Nanobody mutations against an Arcobacteraceae D-alanyl carrier protein

The target is a D-alanyl carrier protein from Arcobacteraceae.

Target sequence: MDIIERIKPLVEEIAFKKVEIDEPLYTSNLIDSMGTVDLAMMLEEEFNIKIDTRDIIESNFDSIEKLVNYIKSRI

Starting nanobody, numbered sequentially along the chain: QVQLQESGGGLVQAGGSLRLSCAASGSIFSASVMGWYRQAPGKQRELVAVIYREGTYYADSVKGRFTISRDNAKNTVYLQMDSLRPEDTAVYYCNARVYGDGPQDYWGQGTQVTVSS

Predicted starting complex, target first:
């Protein structure tokens, strides 16, 4: 299964809506800070990786597209 | 109705230890991301630690000193607090967040932790 197809459902579960791949997440208030930490933990389990708290930043986490790029660099 | 029950707070000297417990209903426990938050007087509530299945996350201020864990048989999450400092003084709240019908937060009543110098 494609990485985007594994990430998108997790993001949409937290946001409780359909989310476009370039749609801002935290900066648009679509998810809050608690949701962002929860997403990181769900991604750790989904991809069996460890996400450093310093990587939980807008450039890595603020859209599905950014998350896909970040996860690709970590697997 | 009360869904989360904290215990284990108290007064302790700096350098000491406490263990907080948070008992949850089975349906909340199995469906949630659980964690601990704290609020000192005059400050905003801040994240301390979160646990989701086997994964954990800690605020930088508590890394290496605090440990979050869970006992699935007891539907209970623990926060082991070691090397306590006066700045750890706060009310500690257990939280569970469930994402079924949008994010729904459950909060405990809070338990006071006071660390004397």
């Amino acid at each position: 299964m494609d990485i985007i197809e594994r990430i998108k459902p997790l993001v949409e579960e937290i946001a409780f809506k359909k989310v476009e791949i370039d749609e801002p997440l935290y900066t648009s208030n679509l998810i809050d800070s608690m949701g962002t930490v929860d997403l990181a933990m769900m991604l750790e389990e989904e991809f069996n990786i460890k996400i450093d708290t310093r990587d939980i930043i807008e450039s890595n986490f603020d859209s599905i597209e950014k998350l896909v790029n970040y996860i690709k660099s970590r697997i | 109705q009360v869904q989360l029950q904290e215990s284990g707070g108290g007064l302790v000297q700096a350098g000491g230890s406490l263990r907080l417990s948070c008992a949850a209903s089975g349906s909340i426990f199995s469906a949630s991301v659980m964690g601990w938050y704290r609020q000192a007087p005059g400050k905003q509530r801040e994240l301390v630690a979160v646990i989701y299945r086997e994964g954990t996350y800690y605020a930088d201020s508590v890394k290496g000193r605090f440990t979050i864990s869970r006992d699935n048989a007891k539907n209970t999450v623990y926060l082991q607090m070691d090397s306590l400092r006066p700045e750890d003084t706060a009310v500690y709240y257990c939280n569970a967040r469930v994402y079924g019908d949008g994010p729904q937060d459950y909060w405990g009543q809070g338990t006071q932790v006071t660390v004397s110098s």

All structures and binding outcomes here come from computational prediction, and none has been measured.

1. Y57N+Y99H makes the modelled interface deteriorate sharply from the starting design. The binder's Tyr57, in CDR2, lies against target Val37, Met41 and Thr53. Its Tyr99, in CDR3, touches target Glu13, Ile14 and Met42 and hydrogen-bonds to Asp38. The variant cannot be placed reliably on the target. Smaller, more polar side chains may cover these surfaces poorly, but either mutation could be responsible.

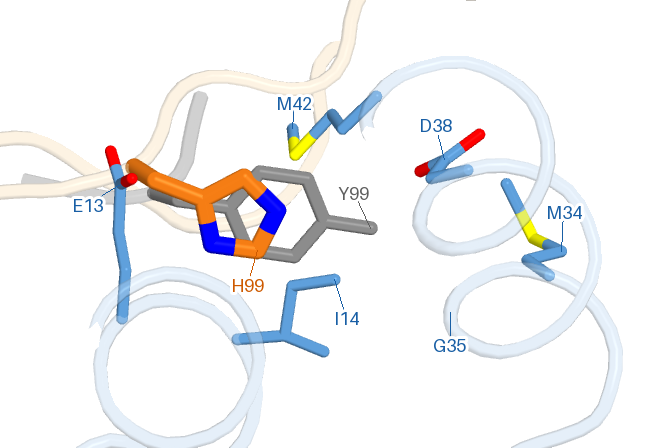
Y99H laid onto the starting pose near target Ile14, Asp38 and Met42, with the old side chain gray, the new one orange and target residues blue. Dashes in these pictures mark polar contacts in a single prediction; the text counts only contacts that most of the models share.

2. With R97F, the nanobody is far less likely to bind, by the model. Arg97 in CDR3 forms a salt bridge with target Asp32 and rests against Met34. Phenylalanine could suit the methionine but cannot pair with a carboxylate, which may be why no dependable pose emerges.

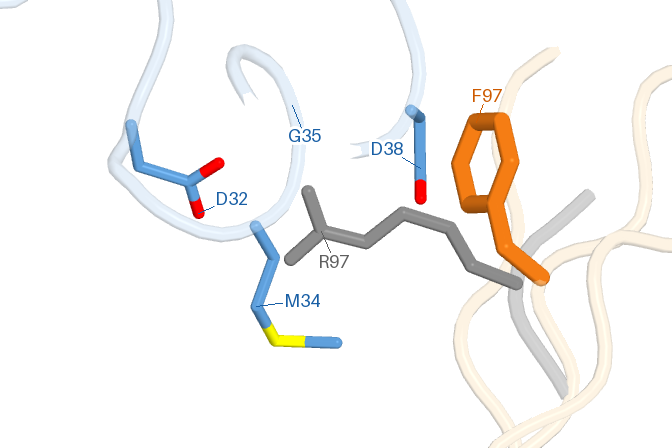
R97F laid onto the starting pose, with target Asp32, Met34 and Asp38.

3. V33I+R97H brings a large deterioration in the modelled interface. The binder's Val33, in CDR1, sits against target Asp38, and isoleucine adds a little bulk there. Histidine at 97 is shorter than arginine and mostly uncharged, so it is probably a poor partner for target Asp32. The pose is too uncertain to show new contacts, and the mutations' effects cannot be separated.

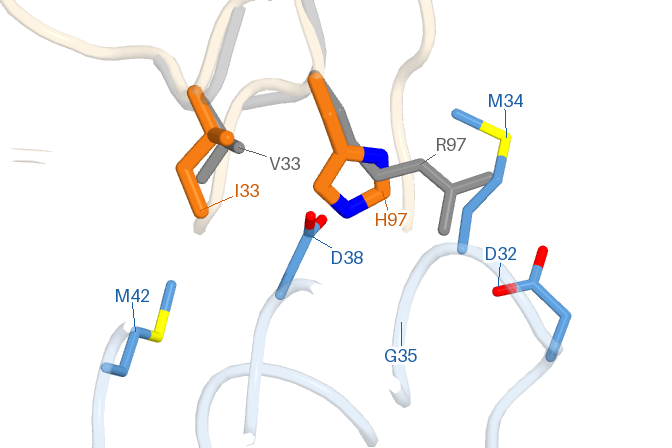
V33I+R97H superimposed on the starting pose, with target Asp32, Met34, Asp38 and Met42.

4. V50W leaves binding much less likely, according to the model. Val50 in CDR2 meets target Met41, as do the binder's Tyr52 and Tyr57. With tryptophan there is no convincing arrangement of the complex, perhaps because an indole is too large for this shared space.

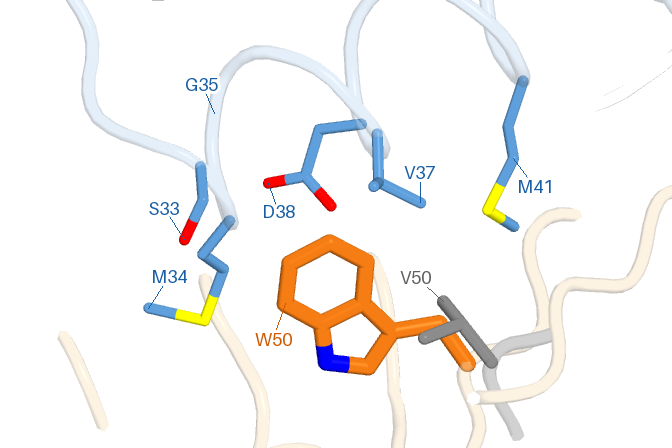
V50W with target Met34, Val37, Asp38 and Met41.

5. Under Y57A+Y99M, the modelled interface deteriorates severely. Alanine removes the ring that covers target Val37 and Met41, while methionine cannot donate Tyr99's hydrogen bond to target Asp38. Either loss might explain why the nanobody has no well-defined placement.

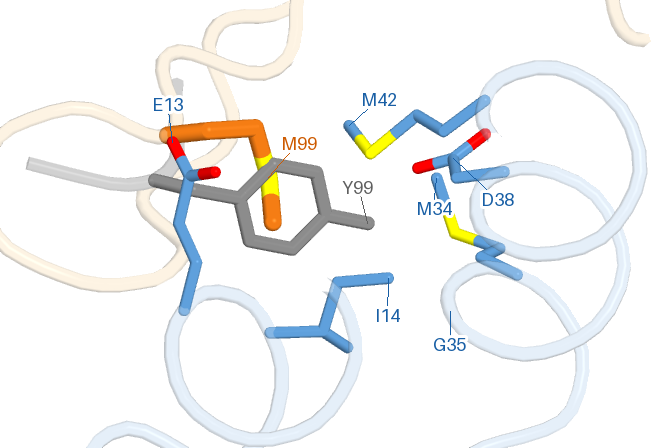
Y99M laid onto the starting pose, with target Glu13, Ile14, Asp38 and Met42.

6. N95F+Y99R is far less likely to bind in the prediction. Asn95 in CDR3 only grazes target Met34, and phenylalanine needs considerably more room. Arginine at 99 might seem suited to target Glu13 and Asp38, but it gives up the ring lying against Ile14 and Met42. Without a reliable pose, crowding and lost packing both remain guesses.

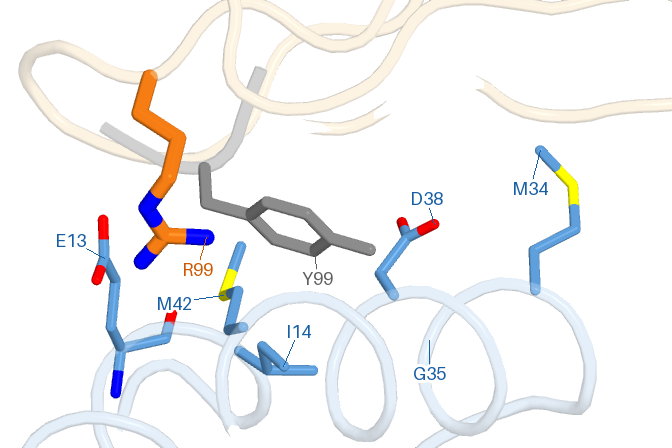
Y99R superimposed on the starting pose, with target Glu13, Ile14, Asp38 and Met42.

7. For R53N+R97M, the modelled interface deteriorates greatly, so the starting design remains the running best. Arg53 in CDR2 pairs with target Glu45, as Arg97 does with target Asp32. Both replacements are neutral, and the model cannot settle on a pose. Losing positive charge opposite an acidic surface is a plausible cause.

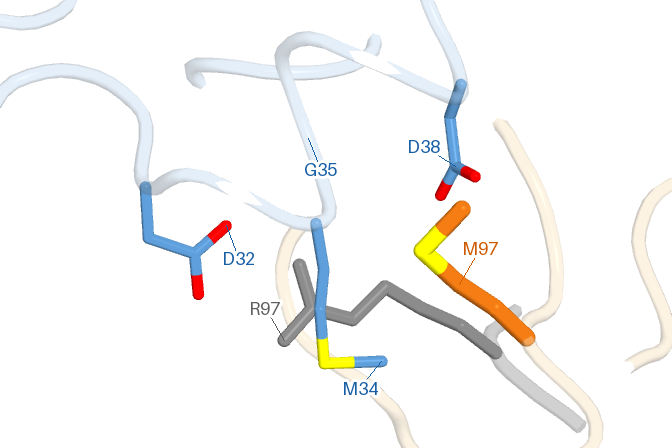
R97M laid onto the starting pose, with target Asp32, Met34 and Asp38.

8. V33F+G55R improves the modelled interface greatly and becomes the running best. Where Val33 meets only target Asp38, Phe33 also reaches Met41 and Met42. Gly55 in CDR2 just brushes target Met41, whereas Arg55 lies along Glu44, forms a salt bridge with Glu45, and hydrogen-bonds to Asn48 and the backbone of Glu44 and Ile49. Elsewhere, the binder's Arg97 gains a salt bridge with target Asp38, and its Pro103 settles against target Phe16. Both the wider methionine coverage and the new polar network probably help, though their shares are unknown.

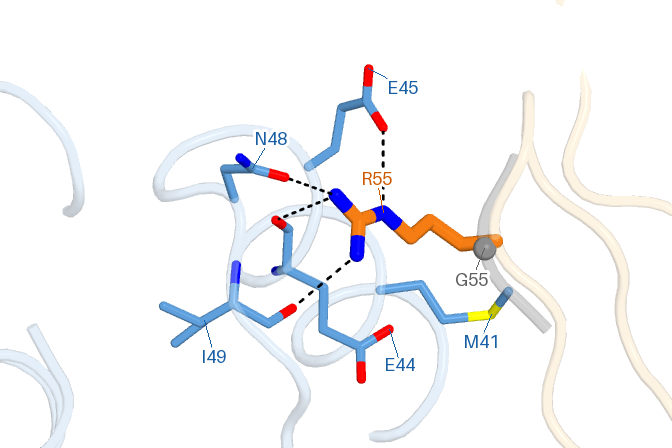
G55R with target Met41, Glu44, Glu45, Asn48 and Ile49.

9. Y99H+D101G leaves the predicted likelihood of binding about level and is not kept. His99 retains the contacts with target Glu13 and Ile14 and the hydrogen bond to Asp38, losing the one with Met42. CDR3 position 101 hardly reaches target Phe16 either way. Tyrosine at 99 thus appears replaceable here. That casts suspicion on Y57N in variant 1, although the background has changed.

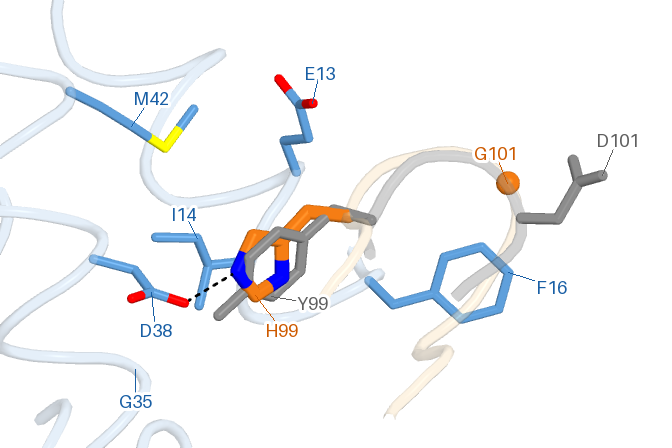
Y99H+D101G with target Glu13, Ile14, Phe16, Asp38 and Met42.

10. With Y57F, the modelled interface improves, giving a new running best. Phe57 touches target Val37, Met41, Thr53 and Ile56, just as Tyr57 does in the previous running best. This largely nonpolar patch may prefer a ring without a hydroxyl, which is costly to bury unpaired. The contacts alone do not explain the gain: the binder's Arg97 loses its bridge to target Asp38, its Tyr99 leaves target Met42, and its Pro103 slips off target Phe16.

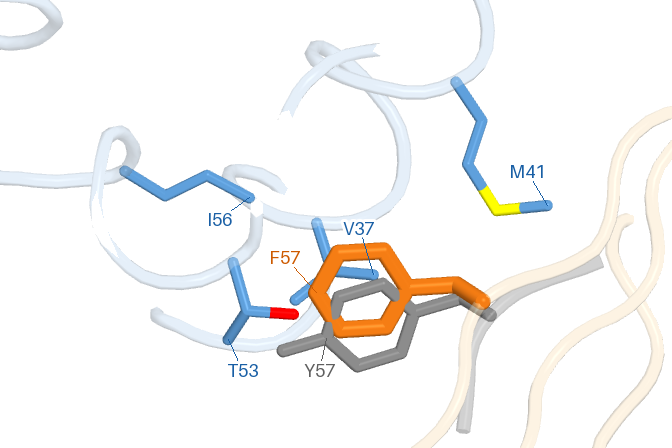
Y57F with target Val37, Met41, Thr53 and Ile56.

11. F33W+G100S is less likely to bind than the running best, by the model. Trp33 keeps target Asp38 and Met42 but loses Met41, while CDR3 position 100 stays at the fringe of target Phe16. Framework Leu47 gains contact with target Val37, but the binder's Arg53 loses its salt bridge to Glu45. The larger ring may fit less well, although serine's effect on the loop cannot be excluded.

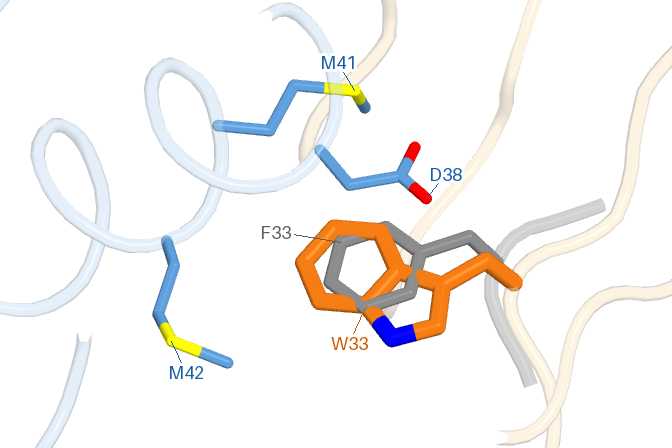
F33W with target Asp38, Met41 and Met42.

12. D101F makes no appreciable difference to predicted binding and is not carried forward. Like the aspartate, the binder's Phe101 only skims target Phe16, so the two rings do not pack closely. The contacts lost in variant 10 return without evident benefit, which suggests that they are secondary.

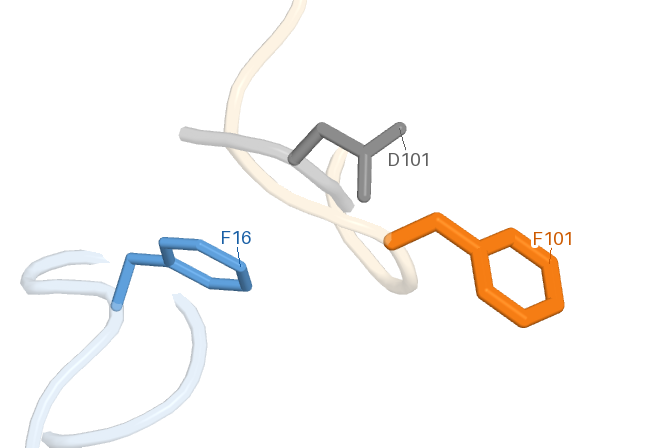
D101F with target Phe16.

13. After G100M, the modelled interface is about as good as before, and the running best stands. This CDR3 position trades a glancing contact with target Phe16 for an equally faint one with Glu13. The added side chain probably buries too little surface to matter.

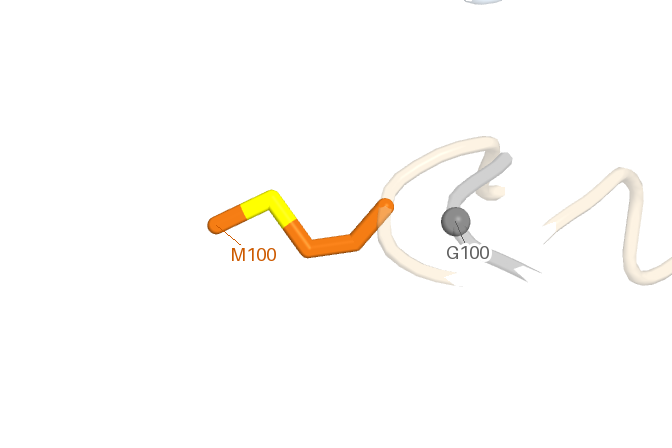
G100M, with no target residue close enough to be drawn.

14. F33Y+I51M causes a steep deterioration of the modelled interface. Tyr33 still meets target Asp38, Met41 and Met42, and CDR2 position 51 remains marginal to Met41. The losses lie nearby: the binder's Tyr52 leaves both methionines and its Arg55 loses the salt bridge to target Glu45, although its Asp101 gains contact with target Phe16. Either the added hydroxyl or the change at 51 could be displacing CDR2.

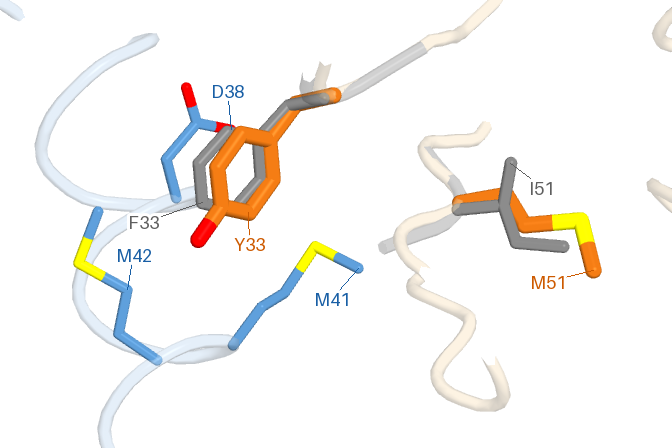
F33Y+I51M with target Asp38, Met41 and Met42.

15. The model finds R97F+P103F far less likely to bind. Arg97's bridge to target Asp32 is again removed, along with a proline that scarcely contacts target Ile14 but may shape CDR3. No trustworthy pose results. Given variant 2, losing the arginine could be enough to explain this.

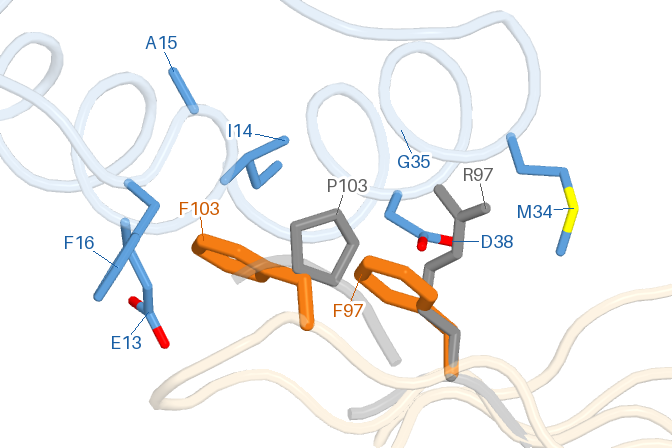
R97F+P103F laid onto the running best's pose, with target Ile14, Phe16, Met34 and Asp38.

16. F33Y alone makes the modelled interface deteriorate sharply, so the decline in variant 14 does not require I51M. The ring keeps its contacts with target Asp38, Met41 and Met42, yet the binder's Tyr52 again loses both methionines. Its Arg53 also stops packing against target Glu45, while its Asp101 gains target Phe16. The hydroxyl may be hard to accommodate beside the methionines, disturbing the neighbouring side chains.

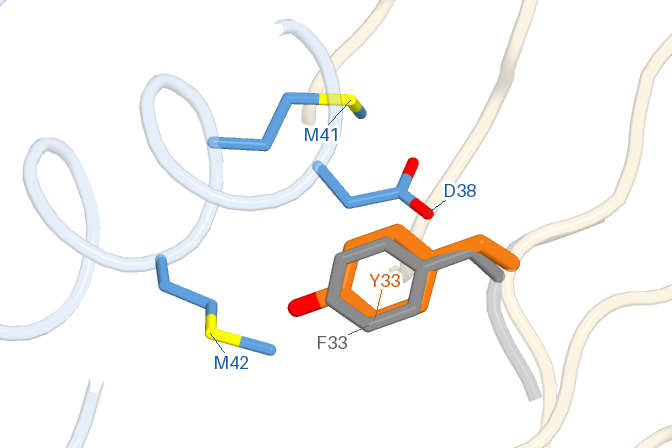
F33Y with target Asp38, Met41 and Met42.

17. R53K+Y58D is about as likely to bind as the running best, by the model, and is not kept. Lys53 still lies against target Glu45 but lacks arginine's salt bridge, and CDR2 position 58 only grazes target Thr53 with either side chain. The bridge seems dispensable here, perhaps because the binder's Arg55 also pairs with Glu45.

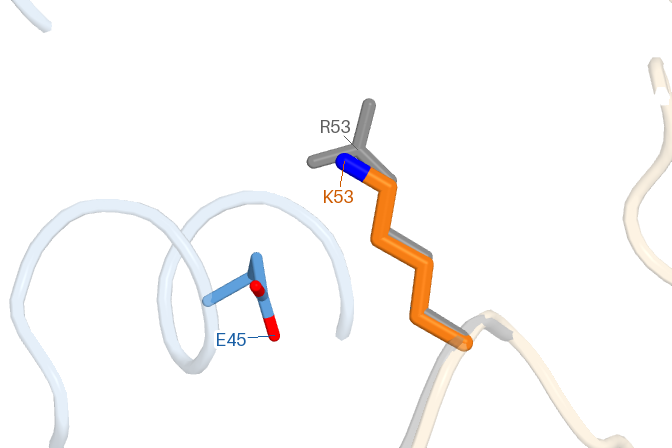
R53K with target Glu45.

18. With Y58L+N95R, the modelled interface deteriorates. Leu58 stays peripheral to target Thr53. Arg95 turns a faint contact with target Met34 into close packing and adds a salt bridge to Asp38, while framework Leu47 reaches target Val37. These gains do not explain the outcome. Crowding or repulsion near the binder's Arg97 is possible, but neither mutation is tested alone.

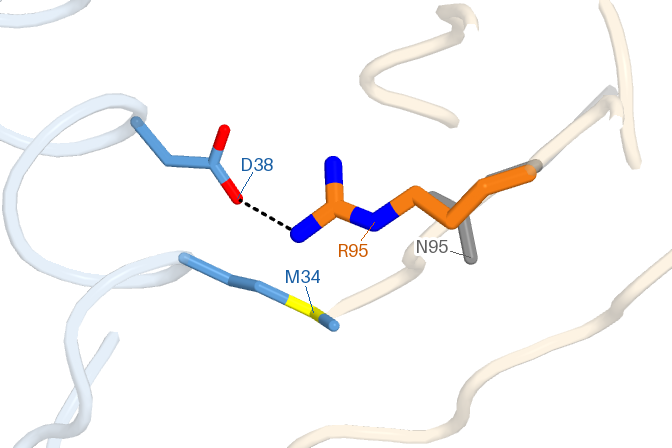
N95R with target Met34 and Asp38.

The best design overall is variant 10, which carries V33F+G55R+Y57F. Its interface is confidently predicted, and by the model it is far more likely to bind than the starting nanobody.

Final sequence: QVQLQESGGGLVQAGGSLRLSCAASGSIFSASFMGWYRQAPGKQRELVAVIYRERTFYADSVKGRFTISRDNAKNTVYLQMDSLRPEDTAVYYCNARVYGDGPQDYWGQGTQVTVSS

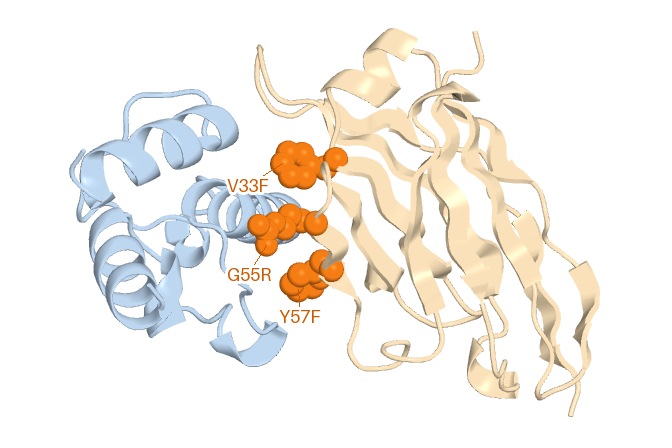
The final complex, with the target pale blue, the binder pale orange and the side chains of V33F+G55R+Y57F as orange spheres.

For this target, the predictions favor nonpolar packing around its Val37, Met41 and Met42. The binder supplies this through phenylalanines at 33 and 57, alongside Tyr52 and a compact Val50, while its framework Tyr37 covers target Met34. Phenylalanine is preferred to tyrosine at both 33 and 57, strongly so at 33, even though the two rings touch the same target residues.

Around that patch, the predictions favor long, positively charged side chains in particular places: Arg97 facing target Asp32, and Arg55, introduced together with Phe33, facing target Glu45 and the adjoining loop. Binder position 99 appears to suit a ring that can hydrogen-bond to target Asp38, with histidine tolerated in a variant carrying Phe33 and Arg55. Position 53 appears to accept lysine as well as arginine.

The predictions argue against replacing Arg97, putting tryptophan at 50 or adding a hydroxyl at 33. Tryptophan at 33, small residues at 57 and bulky ones at 95 also look unfavorable, though that evidence comes only from paired mutations. The substitutions tried at the peripheral binder positions 58, 100 and 101 bring no predicted gain.